User: Two sequences to work from. The target is an SRPBCC family protein from bacteria: MRIEFSEFIPLPAEDVFAYFRTPADWVRLYGFAGHSEDRGAGWYAVPLQRFPFPLVAKNTALELPRLAHWEFRGFWRGCGEVRITERPGGVQLEGYEEITARWLPGLSWLLARLFMEREFRRIWALGCRRLRRQAGEAVA
The starting binder is a 73-residue minibinder: LLLFLSPEELARLRAERRRRFREADRLQKEFYAEWRAENSDERGIDDDYHRREAEAFFRSPKGRRYLFLIFGN

Structure prediction before any mutation:
Amino acid sequence: MRIEFSEFIPLPAEDVFAYFRTPADWVRLYGFAGHSEDRGAGWYAVPLQRFPFPLVAKNTALELPRLAHWEFRGFWRGCGEVRITERPGGVQLEGYEEITARWLPGLSWLLARLFMEREFRRIWALGCRRLRRQAGEAVA
Amino acid sequence: LLLFLSPEELARLRAERRRRFREADRLQKEFYAEWRAENSDERGIDDDYHRREAEAFFRSPKGRRYLFLIFGN
Repeated sequence: MRIEFSEFIPLPAEDVFAYFRTPADWVRLYGFAGHSEDRGAGWYAVPLQRFPFPLVAKNTALELPRLAHWEFRGFWRGCGEVRITERPGGVQLEGYEEITARWLPGLSWLLARLFMEREFRRIWALGCRRLRRQAGEAVA
Repeated sequence: LLLFLSPEELARLRAERRRRFREADRLQKEFYAEWRAENSDERGIDDDYHRREAEAFFRSPKGRRYLFLIFGN
């Protein structure tokens, strides 16, 4: 399963990239009260909204302030990436998540894929709304 | 019809949903605190750990209650 996104965010690149420096920073973007847990060697257990198991994630490439690539494991396995391109008035935030379930046989995988695709898209939408809210506060 | 609920009815439904999600979050956090304490000698980054964690959650009373609160009703 692959989820792609591209959004314009009227913030400086460094302000947007601050949420992607480590997987621990992702929780600040989602705005929920949960905390990530440092599991050593660059791995973090990052809570998910409305899902019982965390993503256990590590950045595998980092090019400040424009690219972060990560892998994750747990109930789900996969990788993701964000790329930040400077534009007049802000940045273009682009990226993807590739996600598989490890414990689901056959057709159960298809049903879980549709459910989790919806949930991951929801998480991205929440993050984009929070970035835009931050941009609106900066204008004031 | 459900599409034309009063503001008061909508507020009650939202408040109940928030209470359910808070309880589900509490149960999940309690489970993970217990699980991490029982497995404190493991880093928790390997497939075997994650498989055991998921199996323990789904077999536990807290895990079953969590699923009811999130997906029930």
What does the site look like?

Reply: The target offers greasy, aromatic surface edged with arginines. The binder's helix 1 runs past the target's R50 and P54, with Q28 at P52 and R36 paired with E37. Its loop at R43, G44 and I45 lies along strand residues R39 and W43. Helix 2 brings D47 to R77 and R102, and F57 and F58 to F53. Helix 3 sets Y66 on P52 and F71 on F115. Structures and effects on binding alike are a prediction model's reasonable guesses, not measurements.

User: Start with R12E, I45L and F58W together. R12 has no steady contact, I45 covers the target's R39, W43 and V56, and F58 rests on F53. Does binding get worse or better?

Reply: Worse, most likely, and by a wide margin, so the starting design remains the current lead. The model no longer places the binder confidently, so there are no new contacts to read, and nothing shows which edit is responsible.

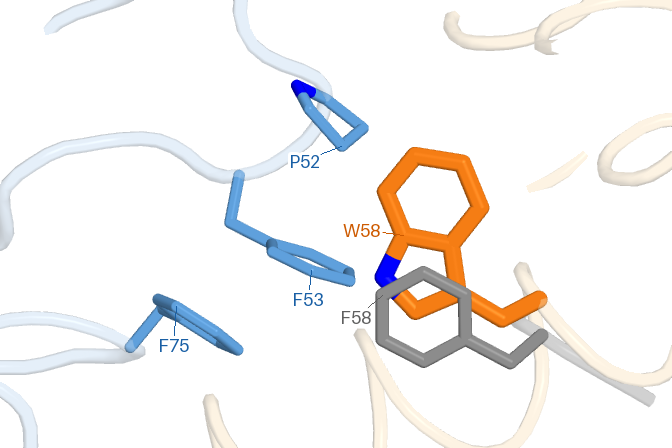
F58W laid onto the earlier design's pose near target P52, F53 and F75, with the old side chain gray, the new one orange and the target blue. Throughout, dashed lines are the polar contacts of just the one model drawn; the text goes by what most predictions agree on, which may be fewer bonds.

User: Now H50N with F58W. H50 sits against the target's V56, R73 and G74, and F58 against F53. Does this variant strengthen, weaken or preserve binding?

Reply: It weakens it greatly, by this estimate, and the lead stands. The pose is again uncertain. Asparagine is smaller than histidine and may cover less of the target, but F58W changes too, so the cause stays open.

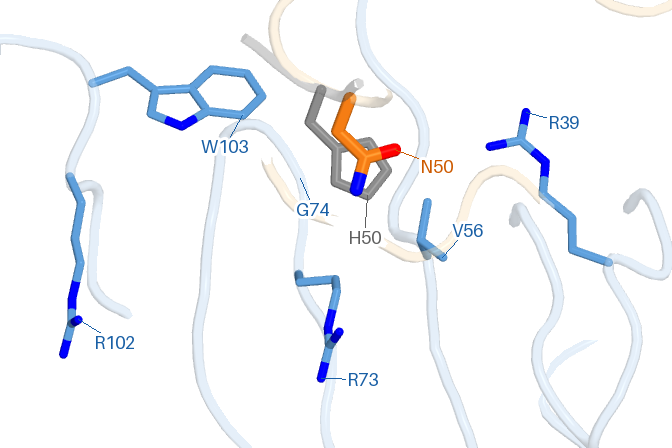
H50N near target R39, V56, R73, G74, R102 and W103.

User: Take F21Y, Y32F and H50Y. F21 lies on the target's R50, Y32 on P54, and H50 on V56, R73 and G74. Does the variant gain or lose affinity against the current lead?

Reply: It is predicted to lose a great deal of affinity, and it is not carried forward. No reliable interface remains to inspect. Tyrosine is bulkier than histidine and could crowd position 50, though the other two edits may matter as much.

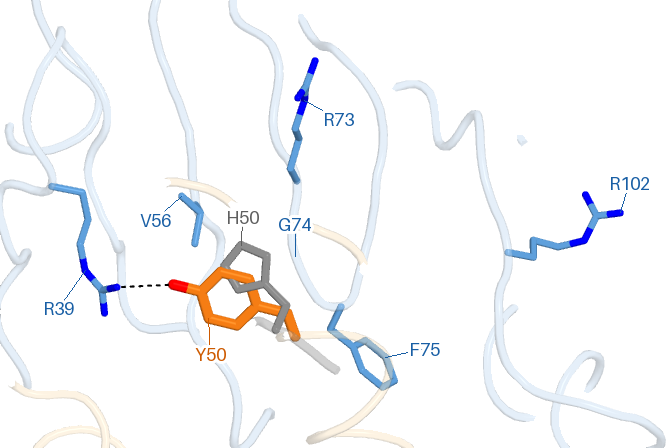
H50Y near target R39, V56, R73, G74, F75 and R102.

User: True or false: E16R, H50N and F58W together would favor binding. E16 has no steady contact; H50 and F58 touch what they did before.

Reply: False; the variant is predicted to disfavor binding, though less drastically than the others so far. The lead is unchanged. This time the pose is readable: N50 leaves V56, R73 and G74 for the target's W103, while W58 stays on F53. The binder's E53 gains a salt bridge with R39, but F57 lets go of F53. The lost contacts, partly explained by asparagine's smaller size, probably outweigh the new salt bridge.

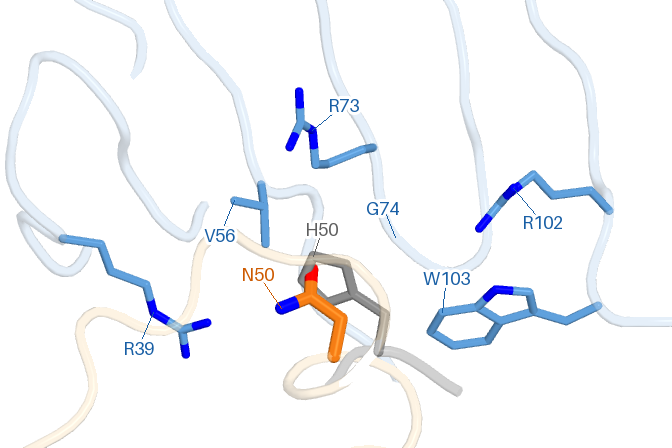
H50N near target R39, V56, R73, G74, R102 and W103.

User: Next, L2E and R43D. L2 has no steady contact, while the side chain of R43 hydrogen-bonds to the backbone of the target's R39. After these edits, does binding go down?

Reply: Yes, far down in the prediction, and the lead holds. The binder can't be placed with confidence. Aspartate is much shorter than arginine, so it probably can't keep the same reach to R39; L2E may contribute.

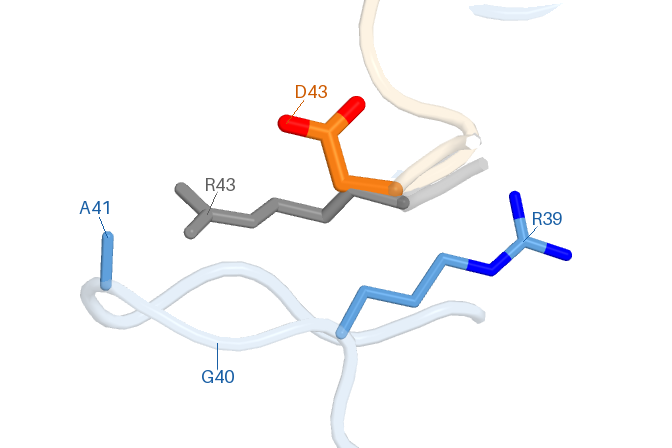
R43D near target R39, G40 and A41.

User: Which direction does affinity move with G44D and F57V? G44 makes a backbone hydrogen bond to the target's R39, and F57 rests on P52 and F53.

Reply: Sharply downward, by prediction, so neither edit is kept. The modelled interface is too uncertain to describe. Valine is smaller than phenylalanine and has no aromatic ring to set against P52 and F53, a likely but unproven cause alongside G44D.

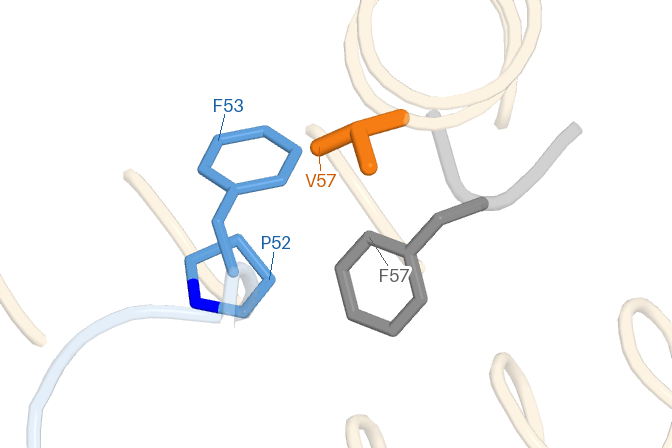
F57V near target P52 and F53.

User: Consider E53M with F58W. E53 only grazes the target's F53, and F58 sits on that same residue. Is binding better or worse?

Reply: Much worse, most likely, and the current lead stays. There is no dependable pose, and the old contacts don't explain so large a drop: E53 was doing little there, and tryptophan is still aromatic.

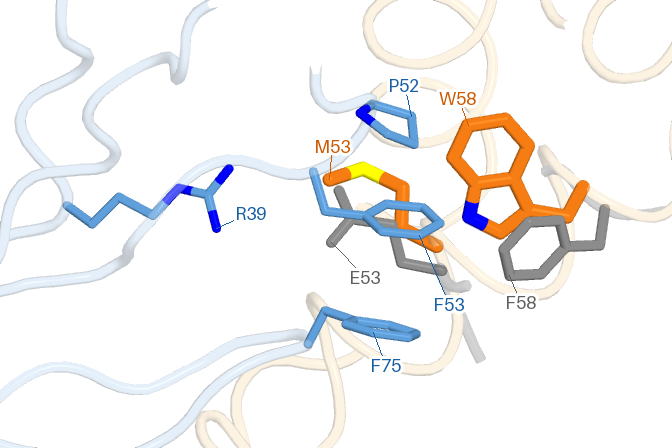
F58W and E53M laid onto the earlier design's pose, near target R39, P52, F53 and F75.

User: What is the best estimate for F21Y with D47V: stronger, weaker or preserved binding? F21 lies on the target's R50, and D47 forms salt bridges with R77 and R102.

Reply: Far weaker, by this estimate; the lead is untouched. The new arrangement is not resolved with confidence. Valine has no charge, so it can't form salt bridges with the two arginines. That is a plausible reason, though F21Y is not ruled out.

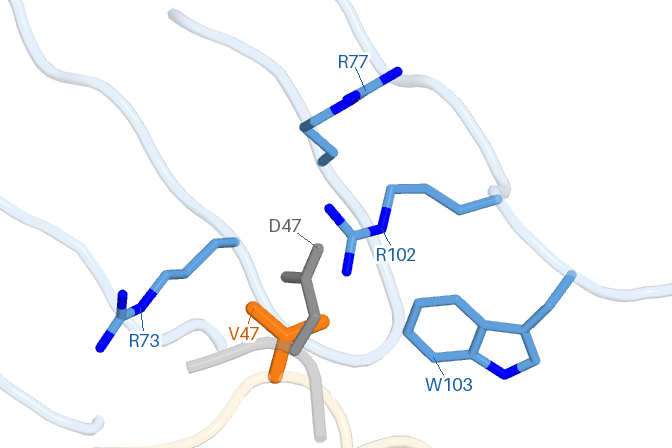
D47V near target R73, R77, R102 and W103.

User: Do H50I and R51N gain or lose affinity? H50 still touches V56, R73 and G74, and R51 only skims the target's W103.

Reply: They are predicted to lose much of it, and the lead remains. The model gives no trustworthy interface. Asparagine, tyrosine and isoleucine have now all done badly at position 50, always with other edits present. They share no obvious flaw, so the chemistry behind this stays unclear.

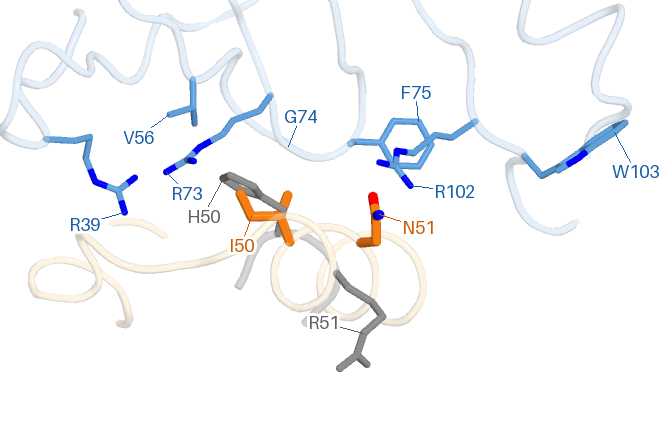
H50I and R51N near target R39, V56, R73, G74, F75, R102 and W103.

User: True or false: F21Y, Y66I and F71S would favor binding. F21 touches R50, Y66 rests on P52 and hydrogen-bonds through its side chain to the backbone of F51, and F71 sits on F115, all in the target.

Reply: False; binding is predicted to suffer badly, and the lead stays. The pose is lost. Helix 3 gives up two aromatic side chains at once, which probably hurts against P52 and F115, but the three edits can't be separated.

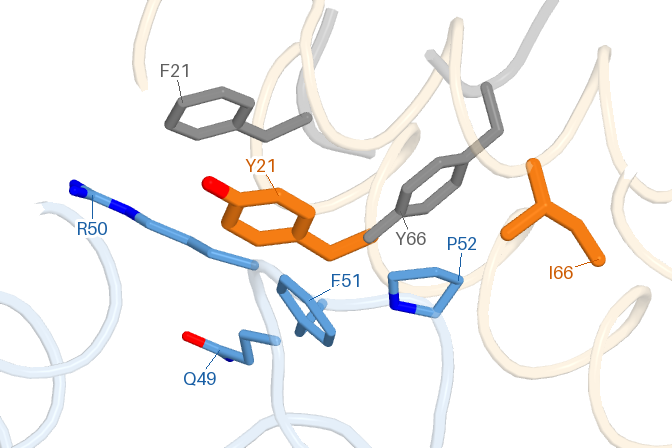
Y66I and F21Y near target Q49, R50, F51 and P52.

User: With F21Y, Q28F and F57L, does binding go down? F21 is on R50, F57 on P52 and F53, and Q28 on P52, where its side chain also hydrogen-bonds to the target's backbone.

Reply: Yes, a long way down in the prediction, so the lead is kept. Nothing reliable can be said of the new contacts. Phenylalanine is bulkier than glutamine and may crowd position 28, but the other edits are equally open to blame.

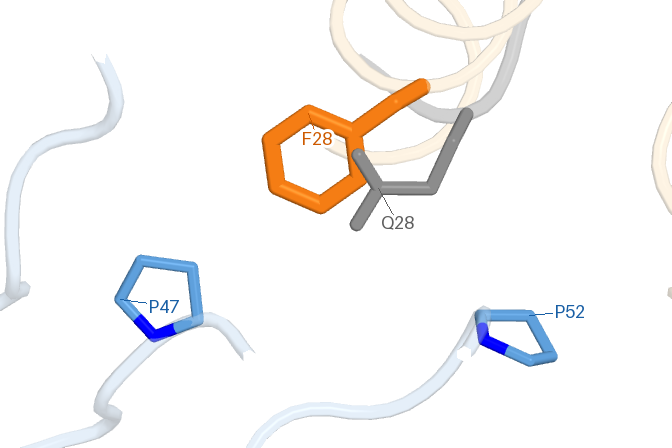
Q28F laid onto the earlier design's pose, near target P47 and P52.

User: Which way does affinity move with R43S and I45L? R43 holds the backbone of the target's R39 with its side chain, and I45 covers R39, W43 and V56.

Reply: Downward, by prediction, though not as steeply as in many variants above. The lead is unchanged. S43 now hardly reaches R39, as expected from so short a side chain. L45 keeps R39, W43 and its backbone hydrogen bond to R73 but leaves V56, while the binder's A54 gains W103.

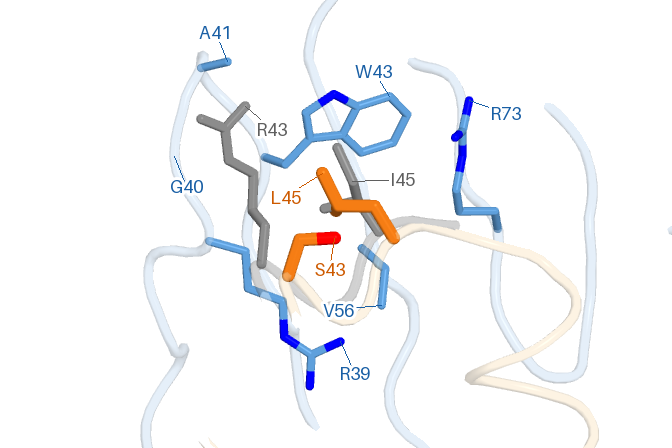
I45L and R43S near target R39, G40, A41, W43, V56 and R73.

User: Now F21Y, Q28A and F58W. F21 touches R50, Q28 rests on P52 and hydrogen-bonds to its backbone, and F58 sits on F53. Better or worse?

Reply: Better, most likely, and all three edits carry forward in a new current lead. Y21 keeps R50 and adds F115 and a hydrogen bond with R118. A28 rests on F51 and P52. W58 spans F53, F75 and P105, and its side chain hydrogen-bonds to the backbone of W103. The binder's D25 now holds R50, and H50 meets W103. There are costs: I45 leaves V56, D47 no longer lies against R102, and Y66 drops its hydrogen bond to F51. Tryptophan's larger aromatic surface probably helps, but the gain belongs to the set.

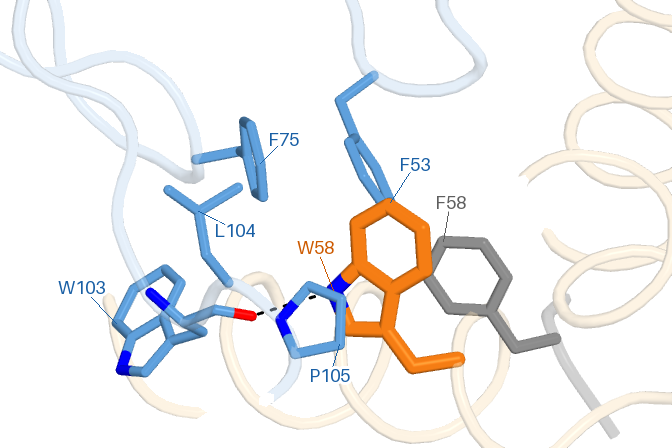
F58W near target F53, F75, W103, L104 and P105.

User: On that lead, do Y49W and F71V strengthen, weaken or preserve binding? Y49 grazes the target's R39, and F71 now covers L111, A112 and F115.

Reply: They weaken it, by this estimate, and the lead stays. W49 still only grazes R39. V71 keeps L111 and A112 but loses F115, probably because valine is smaller and has no ring. Elsewhere R36 comes away from R39, and I45 from W43.

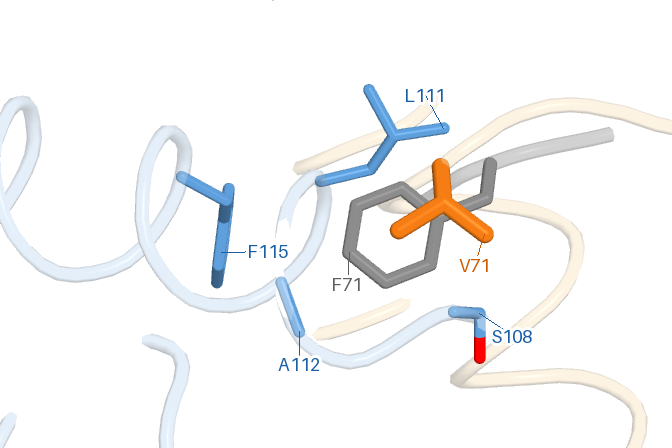
F71V near target S108, L111, A112 and F115.

User: Does A28S with I45L gain or lose affinity against the current lead? A28 touches F51 and P52; I45 touches R39 and W43 and makes a backbone hydrogen bond to R73.

Reply: It is predicted to gain affinity, so both edits are kept in a new lead. S28 and L45 make the same contacts as the residues they replace, so the contacts don't explain the gain, and neither edit can claim it alone.

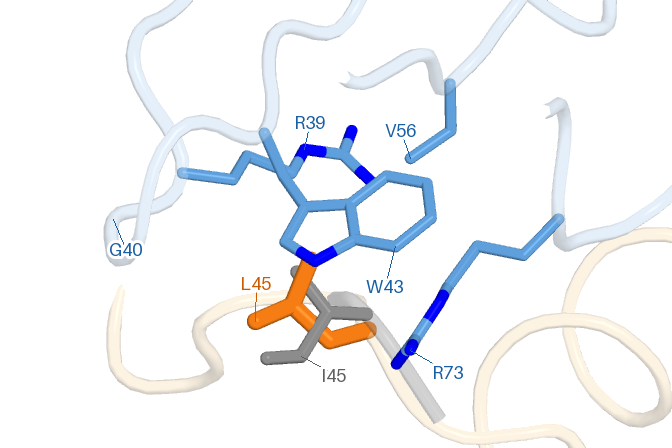
I45L near target R39, G40, W43, V56 and R73.

User: True or false: A54K and I70V would favor binding. A54 nestles among the target's F53, F75 and W103, and I70 rests on F115.

Reply: False; they are predicted to disfavor it strongly, and the lead stands. The pose is no longer dependable. A long, charged lysine probably suits that aromatic pocket poorly, though I70V may add to the loss.

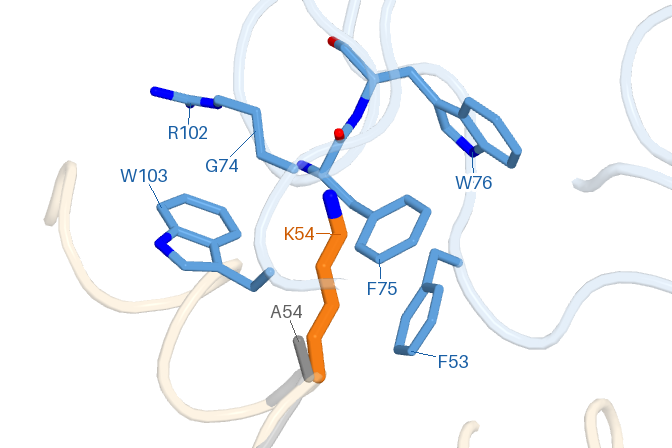
A54K laid onto the earlier design's pose, near target F53, F75, W76, G74, R102 and W103.

User: Which design ends up best, then?

Reply: The one from the A28S and I45L variant. It differs from the start by F21Y, Q28S, I45L and F58W, and is predicted to bind far better than the start, with a confidently modelled interface.
Best design: LLLFLSPEELARLRAERRRRYREADRLSKEFYAEWRAENSDERGLDDDYHRREAEAFWRSPKGRRYLFLIFGN

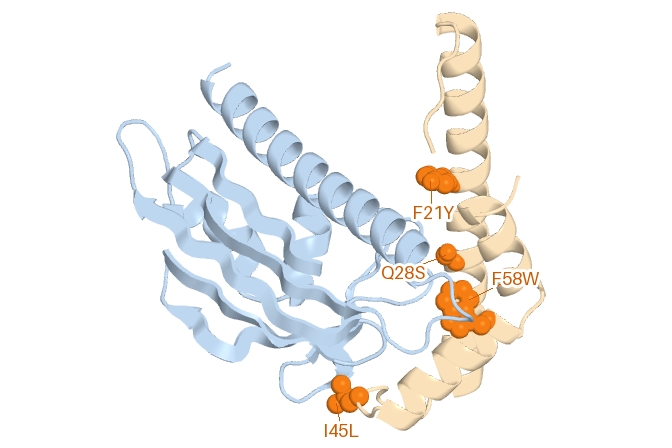
The whole final complex, target pale blue and binder pale orange, with the side chains that differ from the start as orange spheres.

User: What does this target want from a binder?

Reply: The predictions favor aromatic side chains against its greasy patches: F57 on P52 and F53, W58 across F53, F75 and P105, Y66 on P52, and F71 on L111, A112 and F115. Smaller or non-aromatic replacements at 57, 66 and 71 all came out worse, always alongside other edits. W58 is less clear-cut, since it failed in several combinations before succeeding in one.

Position 54 seems to want something small, and lysine there looks risky. Position 28 accepts alanine or serine beside F51 and P52, while phenylalanine fared badly in company. Y21 likewise depends on its partners.

Around the target's charges, the favored choices are D47 for R102, R36 for E37, and a long R43 to reach the backbone of R39; aspartate and serine at 43 both did poorly. Leucine at 45 looks acceptable when R43 is intact. H50 is best left alone, though the reason is unclear. Since most edits were tried in groups, these are leanings, not rules.